Editing an antibody Fv against the RimM PRC barrel domain

The target is the PRC barrel domain of ribosome maturation factor RimM from Mesorhizobium japonicum.

Target sequence: EDEFYHADLVGLEVRDDTGTALGKVVAVHNFGGGDILDVTLAGRKGVLIPFTQAAVPDVSVAEGFVRVDPVAAG

Starting Fv, numbered sequentially along each chain: VH: EVQLVQSGAEVKKPGSSVKVSCKASGGIFRRYTISWVRQAPGQGLEWMGAIQVIYGTTNYAQKFQGRVTITADESTSTAYMELSSLRSEDTAVYYCARQGHGRGSSNYWGQGTLVTVSS VL: NFMLTQPHSVSESPGKTVTISCTRSSGSGKLVNLQWYQQRPGSAPTTVIYEFKNRPSGVPDRFSGSIDSSSNSASLTISGLKTEDEADYYCQSLDLSAESVIFGGGTKLTVL

A model of the two together, with the target as the first chain:
Amino acid sequence: EDEFYHADLVGLEVRDDTGTALGKVVAVHNFGGGDILDVTLAGRKGVLIPFTQAAVPDVSVAEGFVRVDPVAAG
Amino acid sequence: EVQLVQSGAEVKKPGSSVKVSCKASGGIFRRYTISWVRQAPGQGLEWMGAIQVIYGTTNYAQKFQGRVTITADESTSTAYMELSSLRSEDTAVYYCARQGHGRGSSNYWGQGTLVTVSS
Amino acid sequence: NFMLTQPHSVSESPGKTVTISCTRSSGSGKLVNLQWYQQRPGSAPTTVIYEFKNRPSGVPDRFSGSIDSSSNSASLTISGLKTEDEADYYCQSLDLSAESVIFGGGTKLTVL
Repeated sequence: EDEFYHADLVGLEVRDDTGTALGKVVAVHNFGGGDILDVTLAGRKGVLIPFTQAAVPDVSVAEGFVRVDPVAAG
Repeated sequence: EVQLVQSGAEVKKPGSSVKVSCKASGGIFRRYTISWVRQAPGQGLEWMGAIQVIYGTTNYAQKFQGRVTITADESTSTAYMELSSLRSEDTAVYYCARQGHGRGSSNYWGQGTLVTVSS
Repeated sequence: NFMLTQPHSVSESPGKTVTISCTRSSGSGKLVNLQWYQQRPGSAPTTVIYEFKNRPSGVPDRFSGSIDSSSNSASLTISGLKTEDEADYYCQSLDLSAESVIFGGGTKLTVL
């Protein structure tokens, strides 16, 4: 289990598995079943990605990005 | 280690309200989402709602919208669930559960609070 | 909200293997953040599987989870059954559009 402060996640760049920038993290939601990233993705708002190791394998607050796995995220 | 300790059992009359507390220890309370789940005798688990402590953001199951209020007090590391207009079918064990933040987090559950609604 | 359907009960002998299914009702969505809980009589639930197939620390490796995307379902498999495995088991998923948590109806496992 890793922990991330929600404020550190908001604003991070969202990248695909090739490193291509697709969007940004707008918010983090949690209803009691795990964190969900609310992202803009390729110009679309309100895209919800489970914040799991499978769907978001890389997180770098220092470098300003998260990397999503489109198969596990989808 | 994370522990959630809930307030004691209550007996309530129909039409009244109940407020159950859930005190968290271990970890950083403001980083939690605290959820509330009830279980009527012999029945399954039913999600009631949750609070994301740091922002005070609440989500409620449609069934309970208008009757349930979930709050949190960071100074005491305690979450509360208040259910109003009680009926006999609200008799249940009420659990709080804590969801951490980050990848791979899982729930920790309180011991449960029996609320009995009878005339 | 969608429903998560589990068998009401399953039974099996010690040392054998049991599988408990959890199926999301029809609709356009897929299972999200599927978890499995064990609840022994008189006790609070505890997590045995999170994110479909991961075990929390302390959960024996004879507990495993799987997913079948074609039927929009998940399964909990318990091998080498022991009498202490007798409990109720619940799956849980998220309804993202309704911003809510959905529990399955629960399965009573009897170890004979």

None of these antibodies has been made or assayed, so every structure and binding outcome here is a prediction.

1. The edits are heavy-chain R30S, Q52M and G100V. R30 hydrogen-bonds to target Y5, Q52 to target H6 and the V28 backbone, and G100 grazes target N30. The variant is expected to be a stronger binder and becomes the template for further edits. M52 lies against target H29 and N30, V100 meets target E3, and S30 has no lasting contact. Trading polar bonds for methionine packing may help, but the edits' effects can't be separated.

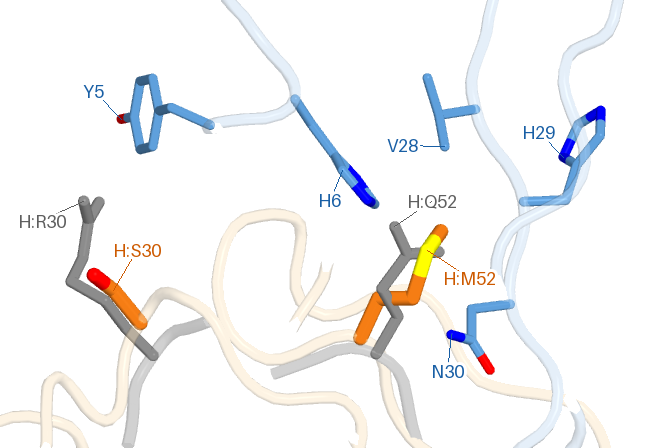
Heavy-chain Q52M and R30S, old side chains gray and new ones orange, with target Y5, H6, H29 and N30 in blue. Each close-up shows one of several predicted models, with close polar atoms joined by dashes; a bond that most other predictions lack is treated as absent in the text.

2. This step makes heavy-chain T33N, M52S and H101T. T33 touches target N30, M52 covers target H29 and N30, and H101 hydrogen-bonds to target H6 and the F4 backbone while contacting D35. The prediction puts the variant far behind. N33 adds a bond to target D35, but S52 loses contact and T101 merely rests on target H6. The smaller side chains probably leave this patch underfilled.

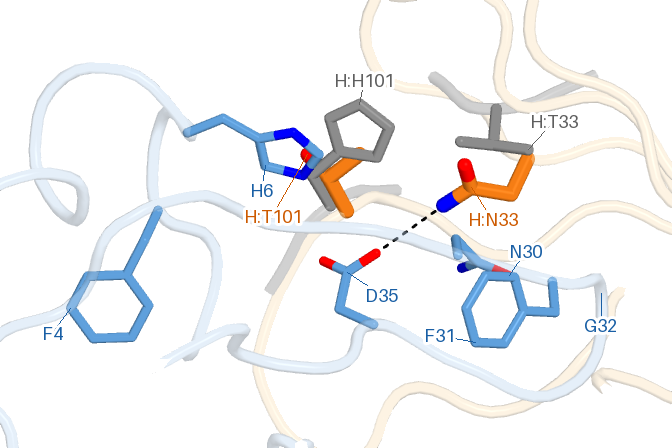
Heavy-chain H101T and T33N with target F4, H6, N30 and D35.

3. Heavy-chain I54M and R103H come with light-chain E99Y. I54 touches target Y5, and E99 target F31. R103 forms a salt bridge with target D2, lies along F51, T52 and Q53, and bonds to the V56 and P57 backbones. Predicted binding is about level, so the template stays. M54 loses contact, H103 gives up the salt bridge and the V56 and P57 bonds, and Y99 reaches target H29 as well as F31. A light-chain gain may offset heavy-chain losses.

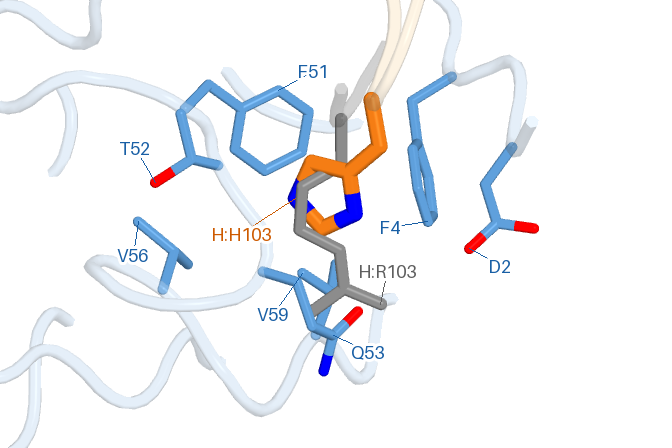
Heavy-chain R103H with target D2, F51, T52 and Q53.

4. Here heavy-chain R31N, T33E and G102H join light-chain L96V. R31 contacts target Y5, T33 target N30, and L96 target I36 and L48, while the G102 backbone bonds to target D35. This variant comes out far behind in the prediction. It has no reliable modelled placement, so contacts can't explain why. Crowding at position 102, or an added negative charge near target D35, are only guesses.

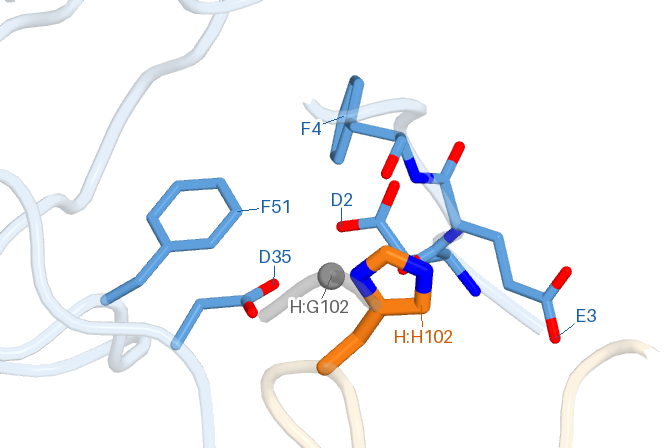
Heavy-chain G102H with target D2, F4, D35 and F51.

5. Heavy-chain R31Q and H101R are paired with light-chain K30L and N33G. R31 rests on target Y5, H101 engages target F4, H6 and D35, K30 brushes target G74, and N33 bonds to the target G33 backbone. A weaker binder is expected. Q31 adds a bond to the target H6 backbone, but R101 leaves H6 and D35 for E3, and neither new light-chain residue holds a contact. Heavy-chain G102 also loses its bond to target D35, so disruption around that aspartate is a plausible cause.

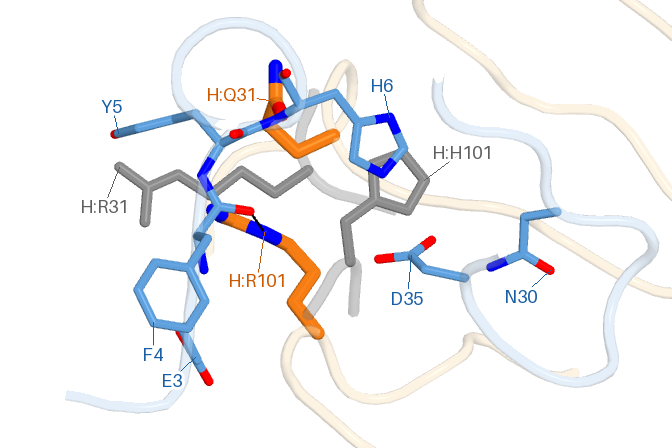
Heavy-chain H101R and R31Q with target E3, Y5, H6 and D35.

6. Light-chain S100K replaces a serine that only skims target F31. The prediction hardly moves, and the template is kept. Lysine is just as peripheral, which suggests this side chain contributes little.

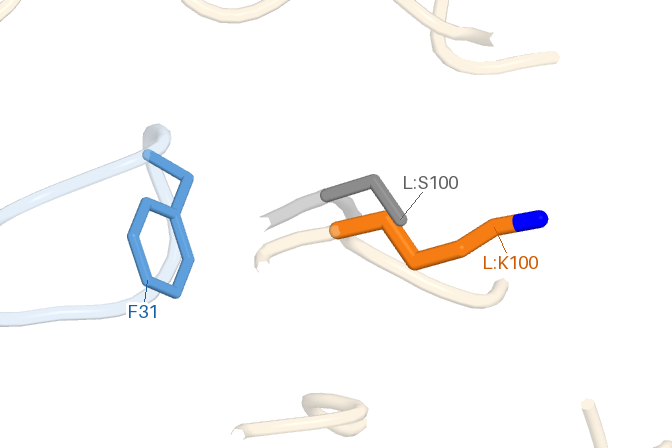
Light-chain S100K with target F31.

7. Light-chain E99I replaces a glutamate lying against target F31. It comes out ahead in the prediction and is carried forward. I99 contacts target H29, F31, I36 and L48, and heavy-chain T33 and M52 now reach F31 too. This largely nonpolar patch likely suits a branched hydrocarbon better than a carboxylate, which is costly to remove from water.

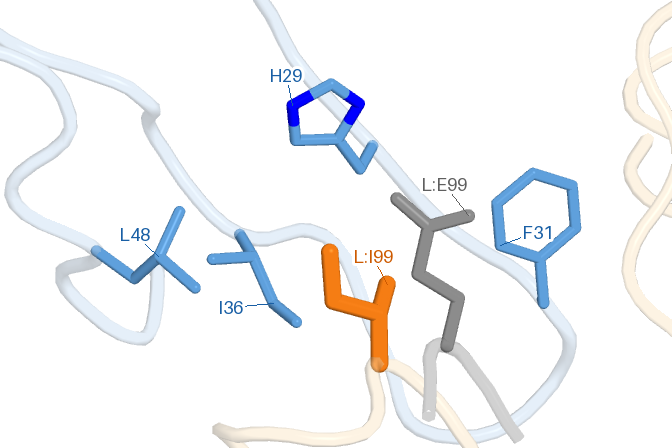
Light-chain E99I with target H29, F31, I36 and L48.

8. Light-chain I99V shortens the isoleucine spanning target H29, F31, I36 and L48. The result is expected to be a weaker binder, so I99 stays. Valine retains only F31. Being hydrophobic is apparently not enough without the length to reach the target's strands.

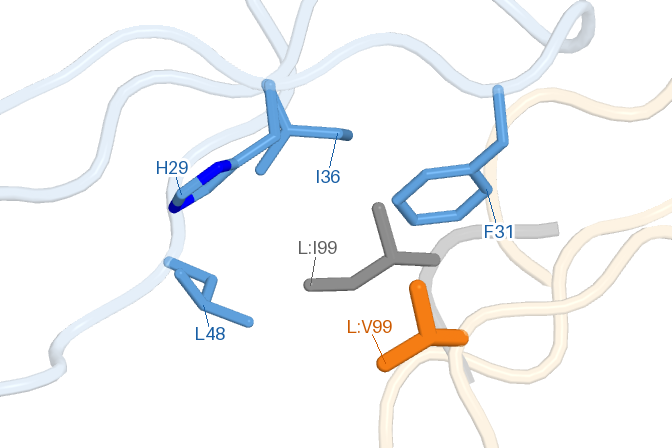
Light-chain I99V with target H29, F31, I36 and L48.

9. Heavy-chain I54H changes a residue that, in the current template, has no persistent target contact. Predicted binding is essentially unchanged, and the edit is dropped. Histidine finds no partner either, so the position seems tolerant.

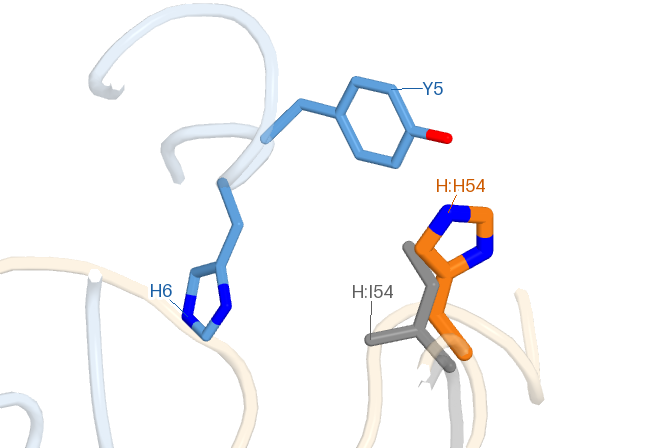
Heavy-chain I54H with target Y5 and H6.

10. Light-chain L94I alters a leucine sitting on target G33 and I36. The variant draws about level in the prediction, leaving the template as it is. Isoleucine touches the same residues, with small shifts elsewhere, so the position of the branch appears to matter little.

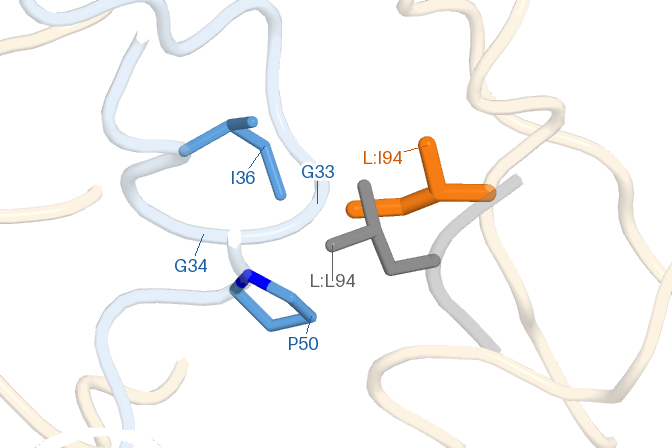
Light-chain L94I with target G33, G34, I36 and P50.

11. Heavy-chain M52I replaces the methionine covering target H29, N30 and F31. It falls behind in the prediction, and M52 is retained. Isoleucine has the same partners, so the contacts don't explain the drop. A flexible, unbranched side chain may simply fit this surface more closely.

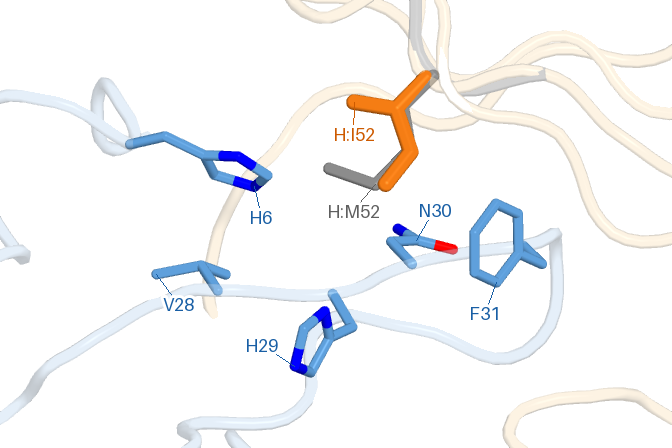
Heavy-chain M52I with target H29, N30 and F31.

12. Heavy-chain V100G is combined with light-chain N33Q, L94S and L96V. V100 touches target E3, and N33 bonds to the target G33 backbone and touches T52. L94 sits on target G33 and I36, and L96 on target I36, L48 and P50. The combination is expected to be a stronger binder and becomes the template. Q33 lies along target G33, G34 and T52 and bonds to the D35 backbone. S94 bonds to the target G33 backbone, and light-chain Q92 to that of target G32. V96 keeps leucine's partners, while G100 gives up target E3 and neighbouring heavy-chain residues lose some hydrogen bonds. Glycines leave the target's backbone accessible, which probably rewards polar partners, though no single edit can be credited.

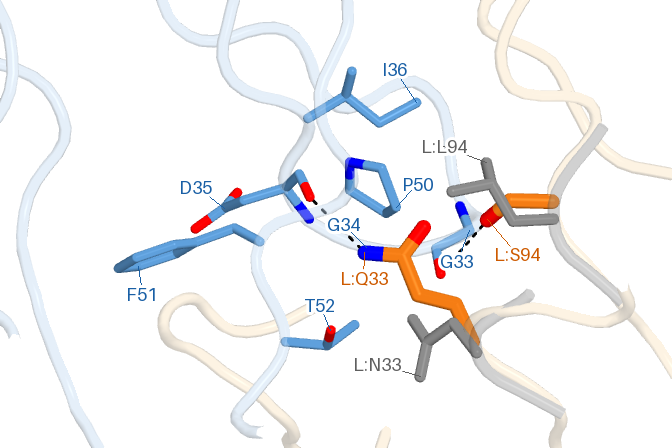
Light-chain N33Q and L94S with target G33, G34, D35 and T52.

13. Heavy-chain Y32N and R103L accompany light-chain S97N. Y32 and S97 only graze target E3 and L48, respectively, whereas R103 links target D2 to the V56 and P57 backbones. The variant comes out behind in the prediction. N32 and N97 offer little contact. L103 still packs against target D2, F51 and T52 but cannot make arginine's salt bridge or side-chain hydrogen bonds, which is the likeliest cost.

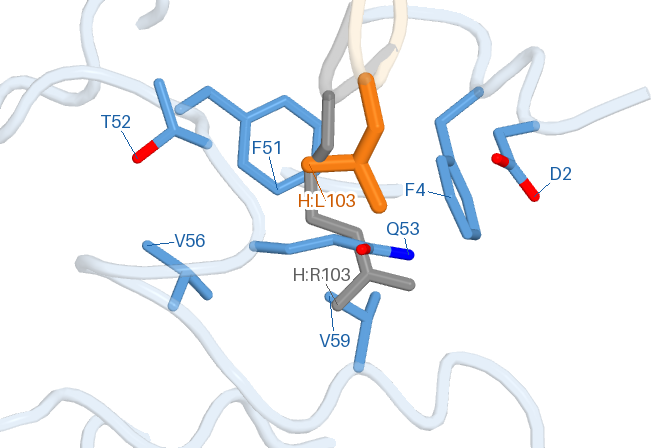
Heavy-chain R103L with target D2, F4, F51, T52 and V56.

14. The edits are heavy-chain H101L and R103N with light-chain Q33Y and S97M. H101 bonds to target H6 and D35, R103 pairs with target D2, Q33 lines the target's glycine loop, and S97 brushes target L48. The prediction is for a weaker binder, so the template stands. Y33 extends to target P50 and F51, and M97 settles on target L48, but L101 touches only target E3 and N103 hardly engages. The heavy-chain losses seem to outweigh the extra light-chain packing.

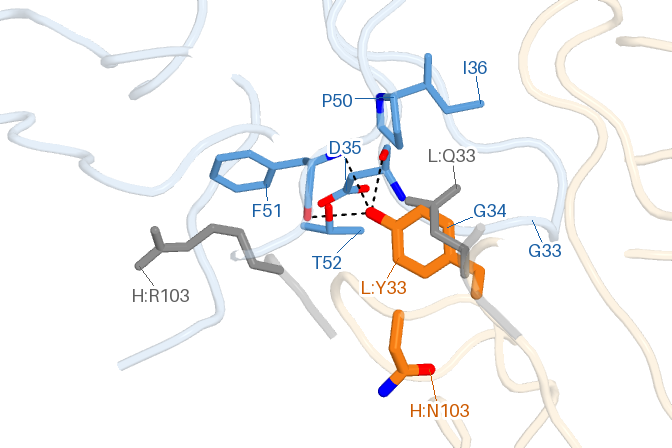
Light-chain Q33Y and heavy-chain R103N with target G34, D35, P50, F51 and T52.

15. Heavy-chain G102S goes in with light-chain Q33N and V101N. The G102 backbone and Q33 both bond to target D35, and V101 rests on target G32. This design lands far behind in the prediction and is set aside. Those D35 bonds vanish, S102 meets target D2, and heavy-chain R103 loses its backbone-to-backbone bond with D2. Both asparagines bond to the backbone of the target's glycine loop, apparently without compensating. As in step 4, replacing G102 may distort CDR-H3, but neither step isolates that change.

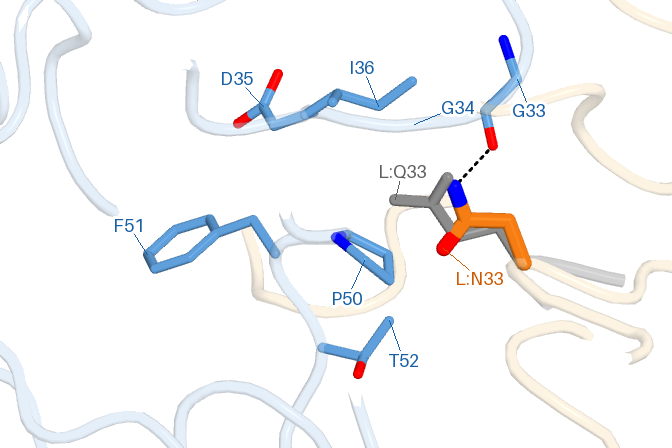
Light-chain Q33N with target G33, G34, D35 and T52.

The best design overall is the template from step 12, expected to be a far stronger binder than the starting Fv. It carries heavy-chain R30S and Q52M and light-chain N33Q, L94S, L96V and E99I, with heavy-chain position 100 back to glycine.

Final sequence: VH: EVQLVQSGAEVKKPGSSVKVSCKASGGIFSRYTISWVRQAPGQGLEWMGAIMVIYGTTNYAQKFQGRVTITADESTSTAYMELSSLRSEDTAVYYCARQGHGRGSSNYWGQGTLVTVSS VL: NFMLTQPHSVSESPGKTVTISCTRSSGSGKLVQLQWYQQRPGSAPTTVIYEFKNRPSGVPDRFSGSIDSSSNSASLTISGLKTEDEADYYCQSSDVSAISVIFGGGTKLTVL

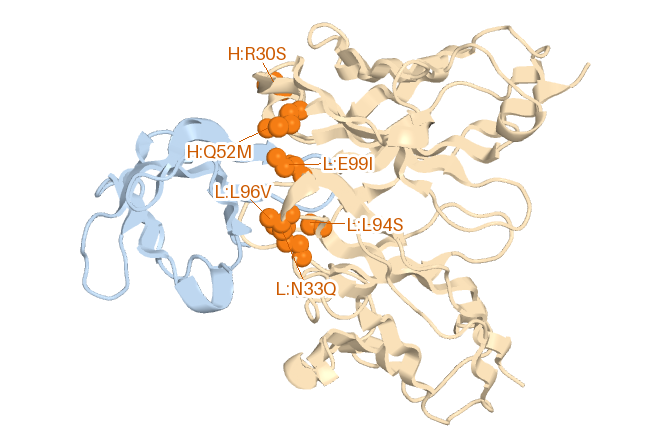
The whole final complex, target pale blue and binder pale orange, with side chains that differ from the start as orange spheres.

The predictions favor nonpolar packing around target H29, F31, I36 and L48. Single edits give the firmest evidence: isoleucine is preferred to glutamate or valine at light-chain 99, and methionine to isoleucine at heavy-chain 52.

Combined edits suggest the rest. The target backbone from G32 to D35 appears to want hydrogen-bonding partners such as light-chain Q33, Q92 and S94. In the heavy chain, the favored arrangement is H101 against target H6 and D35, glycine at 102, and R103 reaching from target D2 to the V56 and P57 backbones.

Avoid shrinking heavy-chain 52 or light-chain 99, and be wary of replacing heavy-chain 101 to 103. Every variant changed there falls behind in the prediction, except the one containing R103H, which only draws level. The single edits tried at heavy-chain 54 and light-chain 100 make little predicted difference.